# Shaping a nanobody interface against a DUF4258 domain protein

Target, a DUF4258 domain-containing protein from Planctomycetia: MRHRFLWDDEPDIGNVDHIAEHGLTTDDVESAFEDIQKHTTSRSSGRPAIWGVTDDGRMIFVAYEVIDKDENLIYVHTAFEKESD

Starting binder, a 119-residue nanobody (VHH): EVQLVESGGGVVQPGGSLRLSCAASGSTVSKAIMAWYRQAPGKQRELVALILYNGITESADSVKGRFTISRVNAKDTVYLQMNSLRPEDTALYYCYMILRDGGPDFGYWGQGTLVTVSS

The site on the target includes a strand bearing Arg4 and Leu6, an acidic loop running through Asp8, Asp9 and Glu10 to Ile13, and further strands carrying Arg47, Glu65, Ile67, Tyr75 and His77. The nanobody meets it with its three complementarity-determining regions (CDRs) and part of its framework. Residues are numbered sequentially along each chain, without an antibody numbering scheme.

All structures and changes in binding described here are predictions, not measurements. Every substitution is in the binder, and each variant is made from and compared with the working design, the best so far.

## CDR1 and CDR3 at the edge of the site

T28S leaves predicted binding essentially unchanged. Neither threonine nor serine at this CDR1 position makes steady contact with the target, so the missing methyl group probably matters little. Thr28 stays.

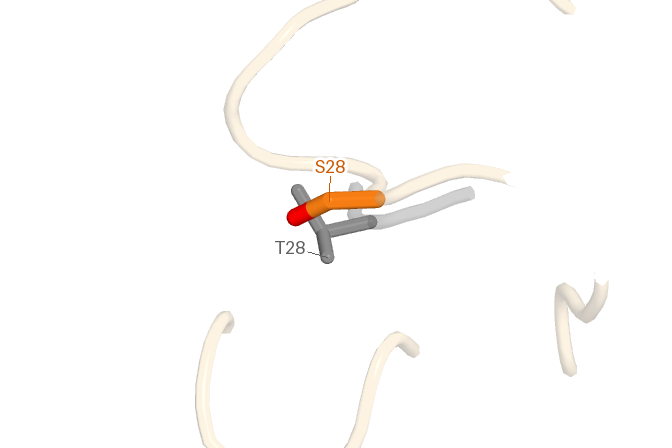
T28S, with no target residue near enough to draw; close-ups show the old side chain in gray, the new one in orange and target residues in blue. Dashes in these pictures mark polar contacts in a single prediction; the text follows the consensus of the predictions, so the two can differ.

F106Y, in CDR3, is neither favored nor disfavored by the calculation. Phe106 lies against target Ser45, Gly46 and Arg47. Tyrosine keeps the Ser45 and Arg47 contacts and adds a backbone hydrogen bond to Arg47, but loses Gly46. Either ring appears to serve, and Phe106 is retained.

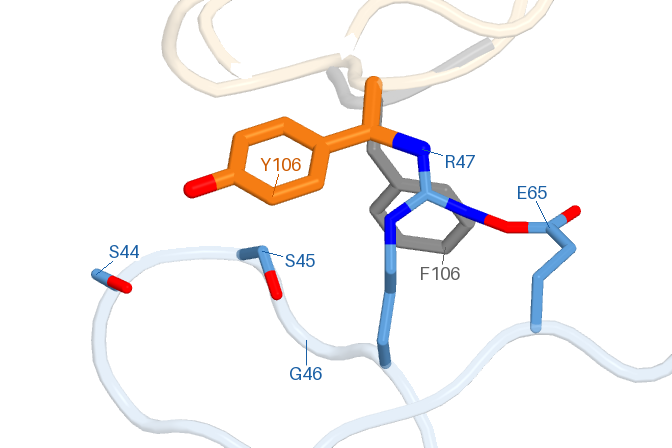
F106Y beside target Ser44, Ser45, Gly46, Arg47 and Glu65.

## CDR2 and its neighbors along the acidic loop

L50R is predicted to weaken binding greatly. Leu50 rests on target Leu6, whereas the arginine variant cannot be placed reliably on the target. A long, charged side chain is probably a poor partner for this nonpolar spot, and Leu50 stays.

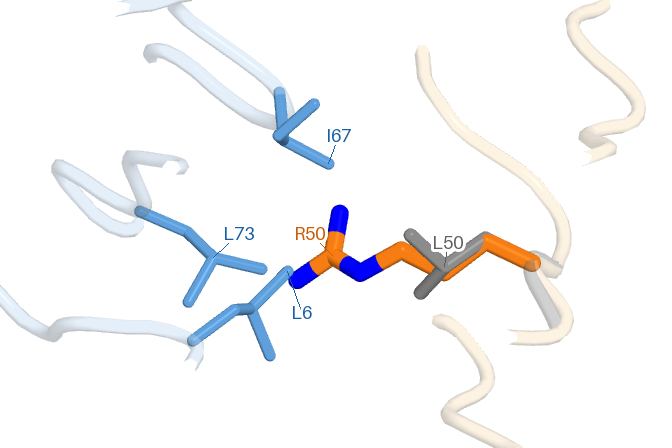
L50R, laid onto the earlier design's pose, near target Leu6, Ile67 and Leu73.

Y53I is predicted to strengthen binding. Both residues form a backbone hydrogen bond to target Asp8 and contact Asp8, Glu10 and Ile13. Elsewhere, binder Arg100 gains contact with target Asn15 and Tyr75 and loses a hydrogen bond to the target's Asp12 backbone. The compact, branched isoleucine may fit the loop better, although the contacts alone do not establish why. Ile53 enters the working design.

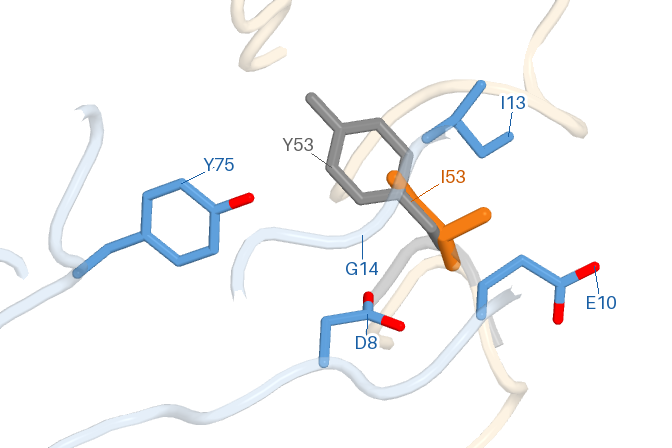
Y53I among target Asp8, Glu10, Ile13, Gly14 and Tyr75.

Together, I33H and N54S are strongly disfavored by the calculation. In the working design, Ile33 of CDR1 touches target Tyr75, while Asn54 hydrogen-bonds to Asp8 through its backbone, also bonds to Asp9, and lies against Asp8 and Glu10. The variant has no dependable bound arrangement. Histidine adds polarity and serine shortens a polar side chain, but their effects cannot be separated. Neither is kept.

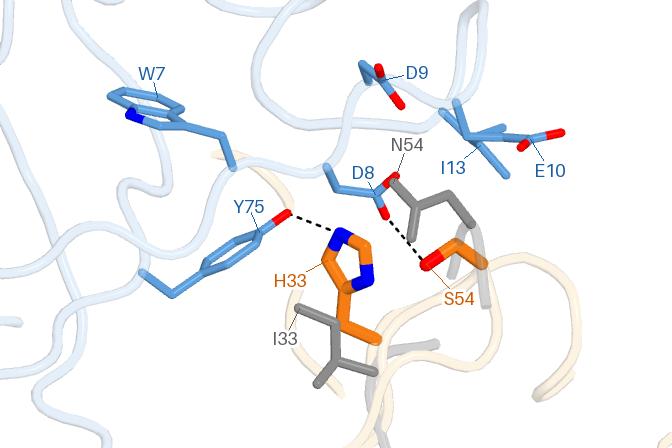
I33H and N54S with target Trp7, Asp8, Asp9, Glu10, Ile13 and Tyr75.

N54F on its own is predicted to weaken binding severely, and the position of the binder becomes uncertain. The side-chain amide of Asn54 can donate hydrogen bonds to the target's acidic loop. Phenylalanine offers a bulky ring with no donor, a likely mismatch among carboxylates. Asn54 stays.

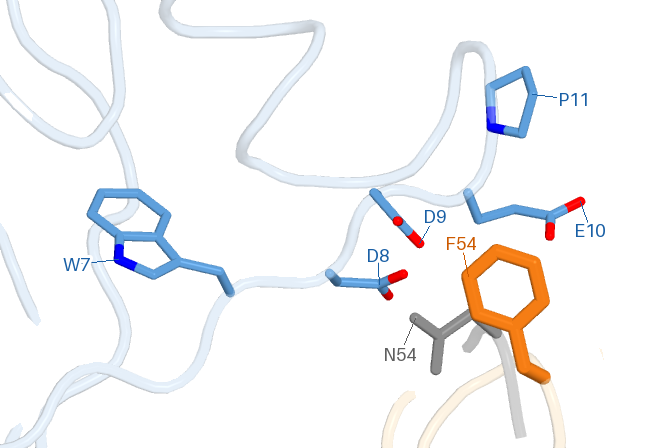
N54F beside target Trp7, Asp8, Asp9, Glu10 and Pro11.

The pair N54Y and R100T also brings a large predicted loss of binding, with no well-defined complex. Besides replacing Asn54, it removes a CDR3 arginine that hydrogen-bonds to target His18 and the Ile13 backbone and contacts Asn15 and Tyr75. The phenylalanine result makes a ring at 54 suspect, but the short threonine could contribute too. Both are discarded.

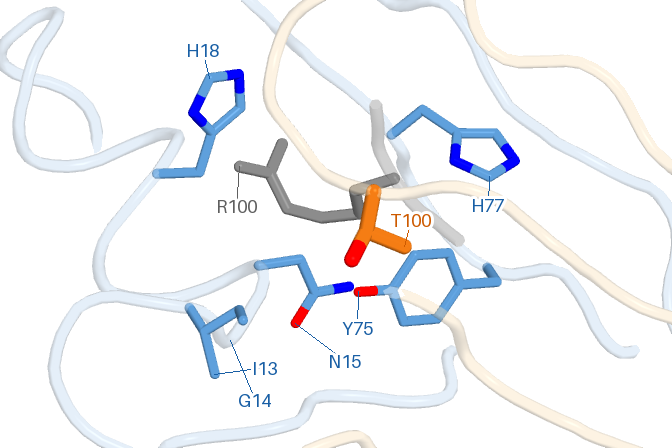
The R100T site of the double variant, with target Ile13, Gly14, Asn15, His18, Tyr75 and His77.

## CDR3 against the target strands

G107T is favored by the calculation. Gly107 has no steady target contact, and threonine only grazes target Arg47 and Glu65. More happens nearby: binder Asp105 gains a backbone hydrogen bond to target Arg47, and binder Ile98 reaches target Tyr75. Threonine restricts the backbone more than glycine does, so it may hold CDR3 in a useful shape. Thr107 is carried forward, even though binder Glu46 now sits close to the like-charged target Asp70.

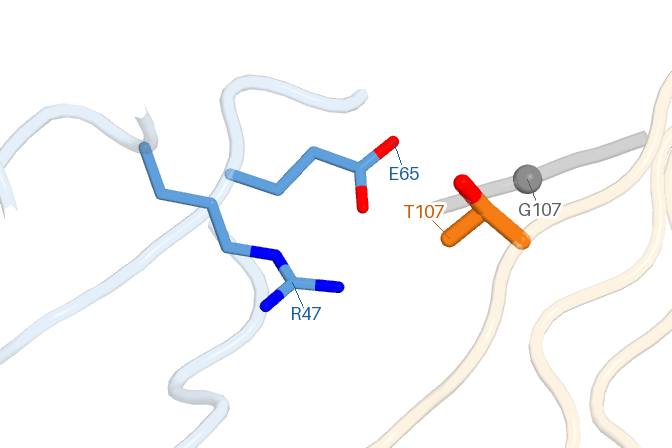
G107T near target Arg47 and Glu65.

## Positions 52 to 54 of CDR2

L52F is predicted to weaken binding sharply. Leu52 sits against target Asp8, and with phenylalanine no trustworthy complex emerges. The side chain remains nonpolar, which points to size or shape as the difficulty. Leu52 is retained.

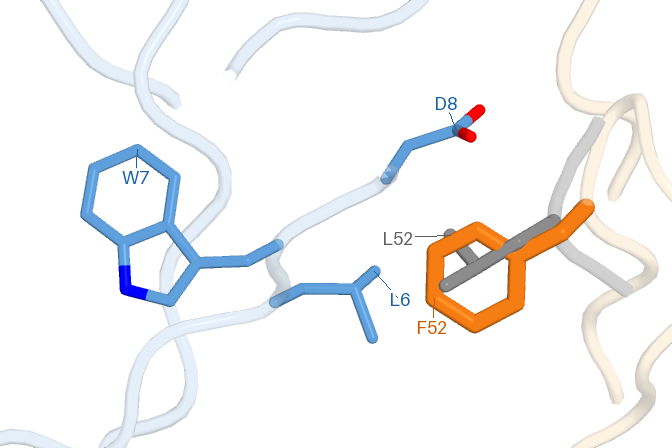
L52F next to target Leu6, Trp7 and Asp8.

L52Y is heavily disfavored as well, and again the binder finds no reliable placement. A hydroxyl could in principle bond to target Asp8, but it does not rescue the ring. Both results suggest limited room here, and leucine stays.

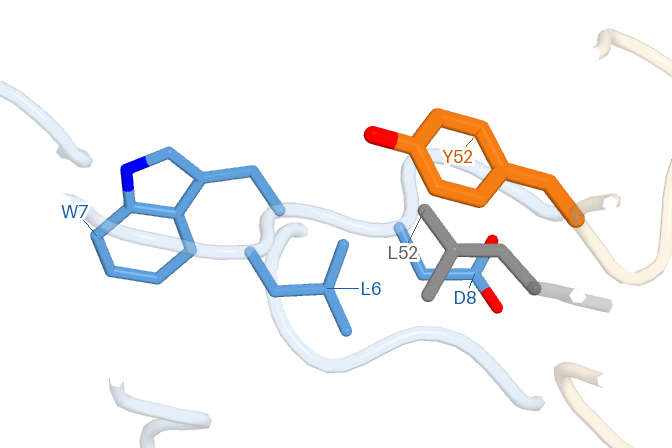
L52Y next to target Leu6, Trp7 and Asp8.

Combining I53L with D105G is predicted to weaken binding. Leu53 reproduces the contacts of Ile53 with target Asp8, Glu10 and Ile13. Gly105, however, loses everything Asp105 provides: the backbone hydrogen bond to target Arg47, and both a hydrogen bond and close contact with His77. Binder Lys31 also leaves target Ile13, while binder Leu50 gains target Ile67. The loss at 105 is a plausible cause, but neither substitution is tested alone, and neither is adopted.

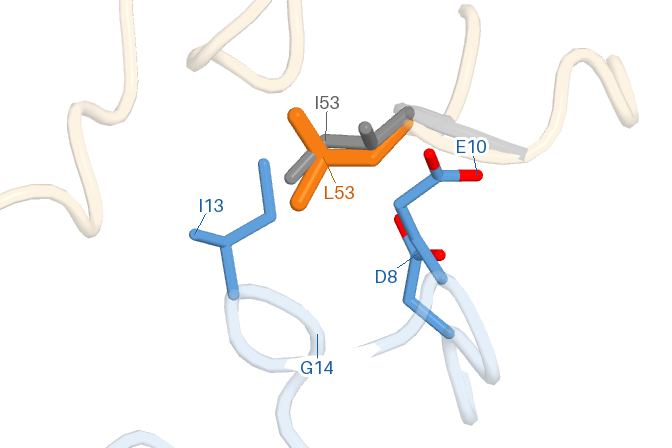
The I53L site of the double variant, with target Asp8, Glu10, Ile13 and Gly14.

I53H is disfavored by the calculation. Histidine touches the same three target residues and hydrogen-bonds to Asp8, yet the backbone bonds from binder positions 53 and 54 to Asp8 both disappear. So do the contacts of binder Leu52 with Asp8 and binder Lys31 with target Ile13. New contacts elsewhere, including binder Gln44 with target Lys69, evidently do not compensate. Like tyrosine, this ring seems to suit the loop less well than Ile53, which stays.

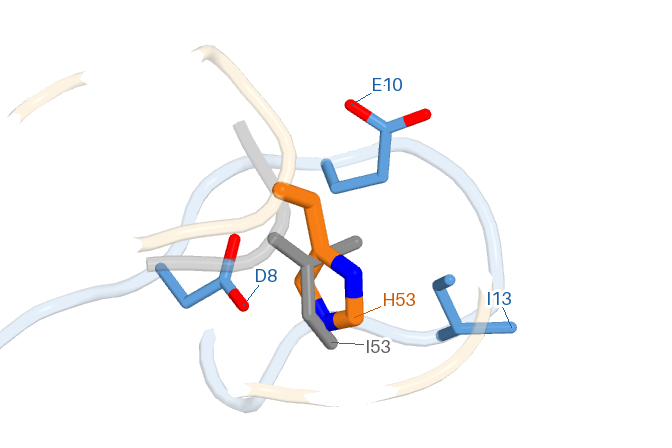
I53H among target Asp8, Glu10 and Ile13.

N54K is predicted to weaken binding greatly. Lysine forms a salt bridge with target Asp9, but gives up the asparagine's backbone hydrogen bond to Asp8 and its close fit against Asp8 and Glu10. As with the other replacements at 54, the likely problem is the loss of a small amide matched to the loop's geometry, which opposite charge alone cannot repay. Asn54 remains.

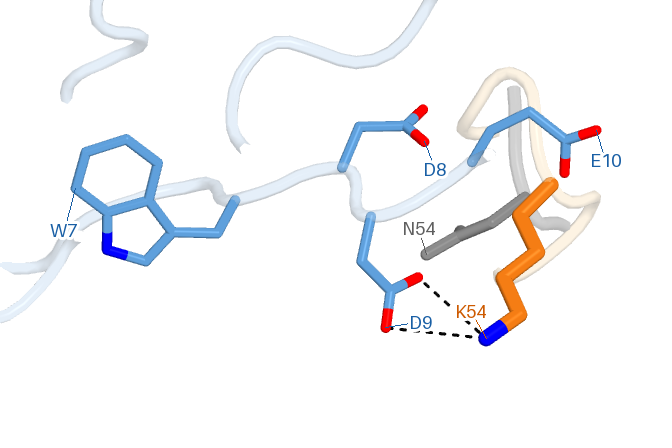
N54K beside target Trp7, Asp8, Asp9 and Glu10.

## The nonpolar patch and its polar border

I33V and L50I together are predicted to strengthen binding. Val33 keeps the contact with target Tyr75 using one carbon fewer. Ile50 keeps target Leu6 and also reaches Ile67, while binder Arg100 loses a hydrogen bond to Tyr75. Modest reshaping of nonpolar side chains may improve the fit, though this variant cannot apportion the gain. Both join the working design.

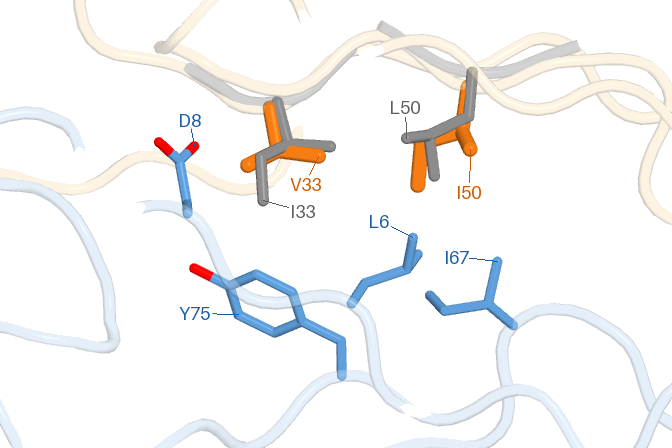
I33V and L50I with target Leu6, Asp8, Ile67 and Tyr75.

Y96R, in CDR3, is strongly disfavored by the calculation. Tyr96 lies against target Glu65 and hydrogen-bonds to it. Arginine keeps the contact, forms a salt bridge and bonds to the target's Val66 backbone. Other contacts shift: binder Arg100 and Phe106 gain partners, but binder Ile98 loses target Tyr75 and binder Glu58 loses target Leu6. These changes do not clearly explain so large a penalty; the cost of partly burying a charge may contribute. Tyr96 stays.

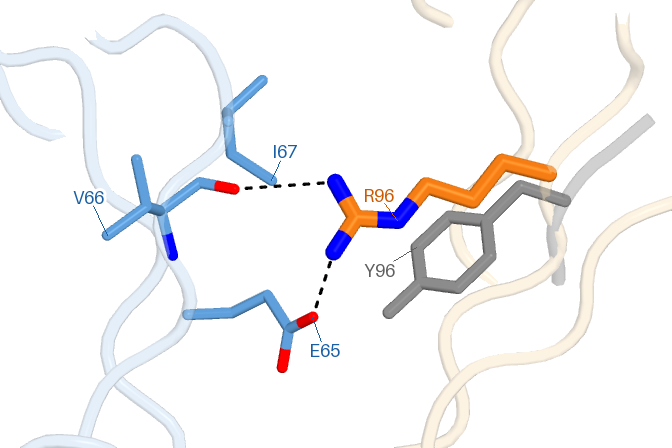
Y96R near target Glu65, Val66 and Ile67.

The reversion I50L has no clear effect on predicted binding. Leucine now touches both target Leu6 and Ile67, just as isoleucine does. Because Val33 is still present, this suggests that the earlier gain owes more to I33V than to L50I. The working design keeps Ile50.

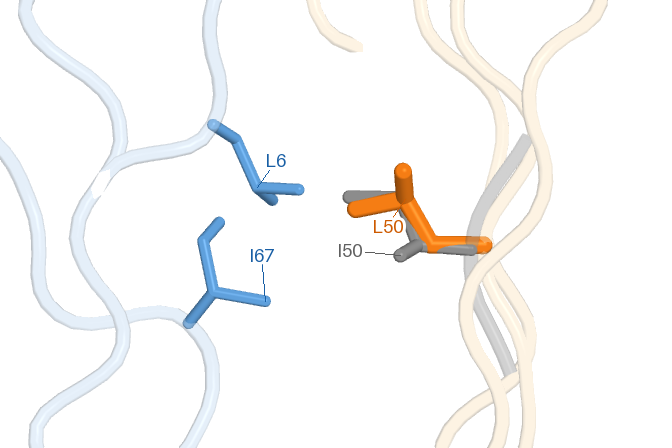
I50L against target Leu6 and Ile67.

L52F, now on the background of Val33 and Ile50, is again predicted to weaken binding severely. Leu52 here contacts target Leu6 as well as Asp8, whereas the phenylalanine variant has no credible docked position. Reshaping the neighbors apparently makes no room for a ring, and Leu52 stays.

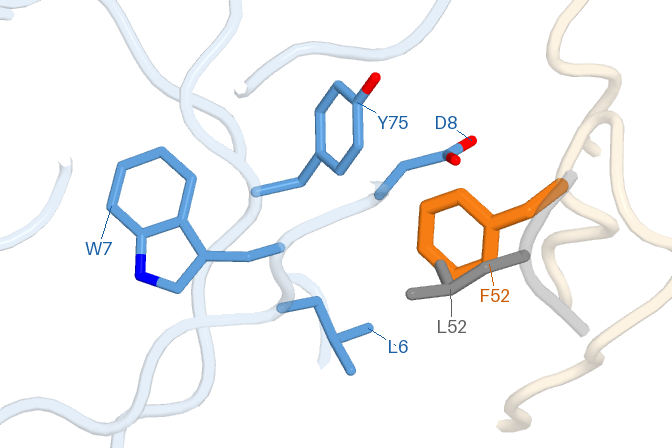
L52F with target Leu6, Trp7, Asp8 and Tyr75.

E58Y with D101V leaves predicted binding about level. Glu58 of CDR2 forms a salt bridge with target Arg4 and touches Leu6. Tyrosine exchanges these for a hydrogen bond to target Asp68 and contact with Asp68 and Leu73. Neither residue at CDR3 position 101 steadily touches the target. The two sets of contacts at 58 may be of similar value, and neither substitution is kept.

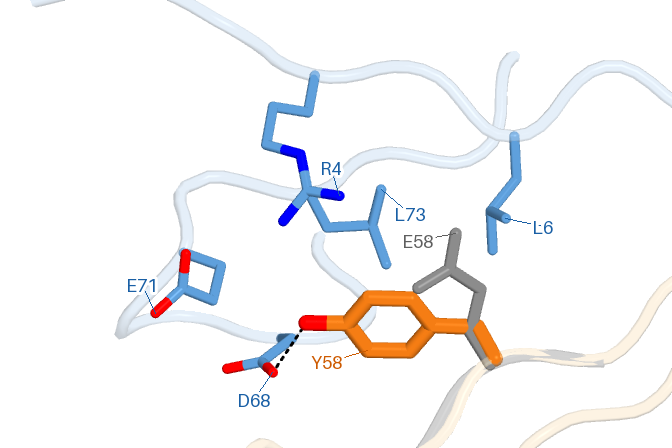
The E58Y site of the double variant, with target Arg4, Leu6, Asp68, Glu71 and Leu73.

## What the target asks of a binder

The best design carries I33V, L50I, Y53I and G107T. It is predicted to bind far more strongly than the starting nanobody, and its interface is modelled with confidence.

Final sequence: EVQLVESGGGVVQPGGSLRLSCAASGSTVSKAVMAWYRQAPGKQRELVAIILINGITESADSVKGRFTISRVNAKDTVYLQMNSLRPEDTALYYCYMILRDGGPDFTYWGQGTLVTVSS

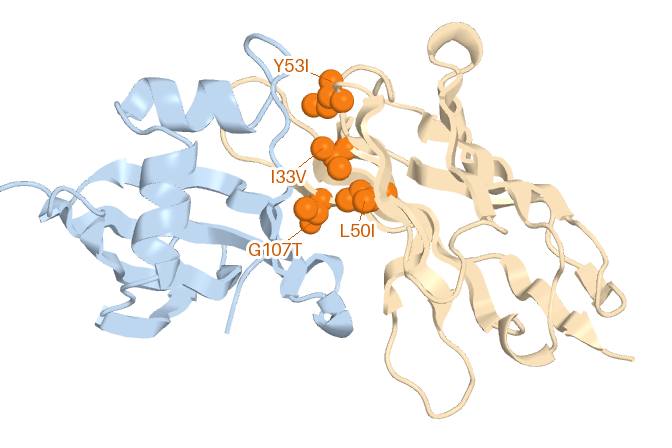
The final complex, with the target in pale blue, the binder in pale orange and side chains that differ from the start as orange spheres.

The predictions favor a close-fitting CDR2 along the target's acidic loop: leucine at 52, isoleucine at 53 and asparagine at 54, with the backbone hydrogen bonds to target Asp8 intact. Beside these, they favor compact aliphatic side chains, namely valine at 33 against target Tyr75 and isoleucine or leucine at 50 against target Leu6 and Ile67.

In CDR3, the calculation prefers tyrosine at 96, facing target Glu65, and threonine over glycine at 107, probably for loop shape. Binder Asp105 and Arg100, which bond to target His77 and the Ile13 backbone respectively, seem worth keeping, though each is changed only in a pair. Framework Tyr37 and Leu47 also meet target Ile67 but are untested. Positions 28, 58, 101 and 106 tolerate the replacements tried.

The predictions argue against rings at 52, 53 and 54, and against long cationic side chains at 50, 54 and 96. Even beside the target's acidic residues, a new salt bridge is no predicted substitute for a neutral side chain that fits.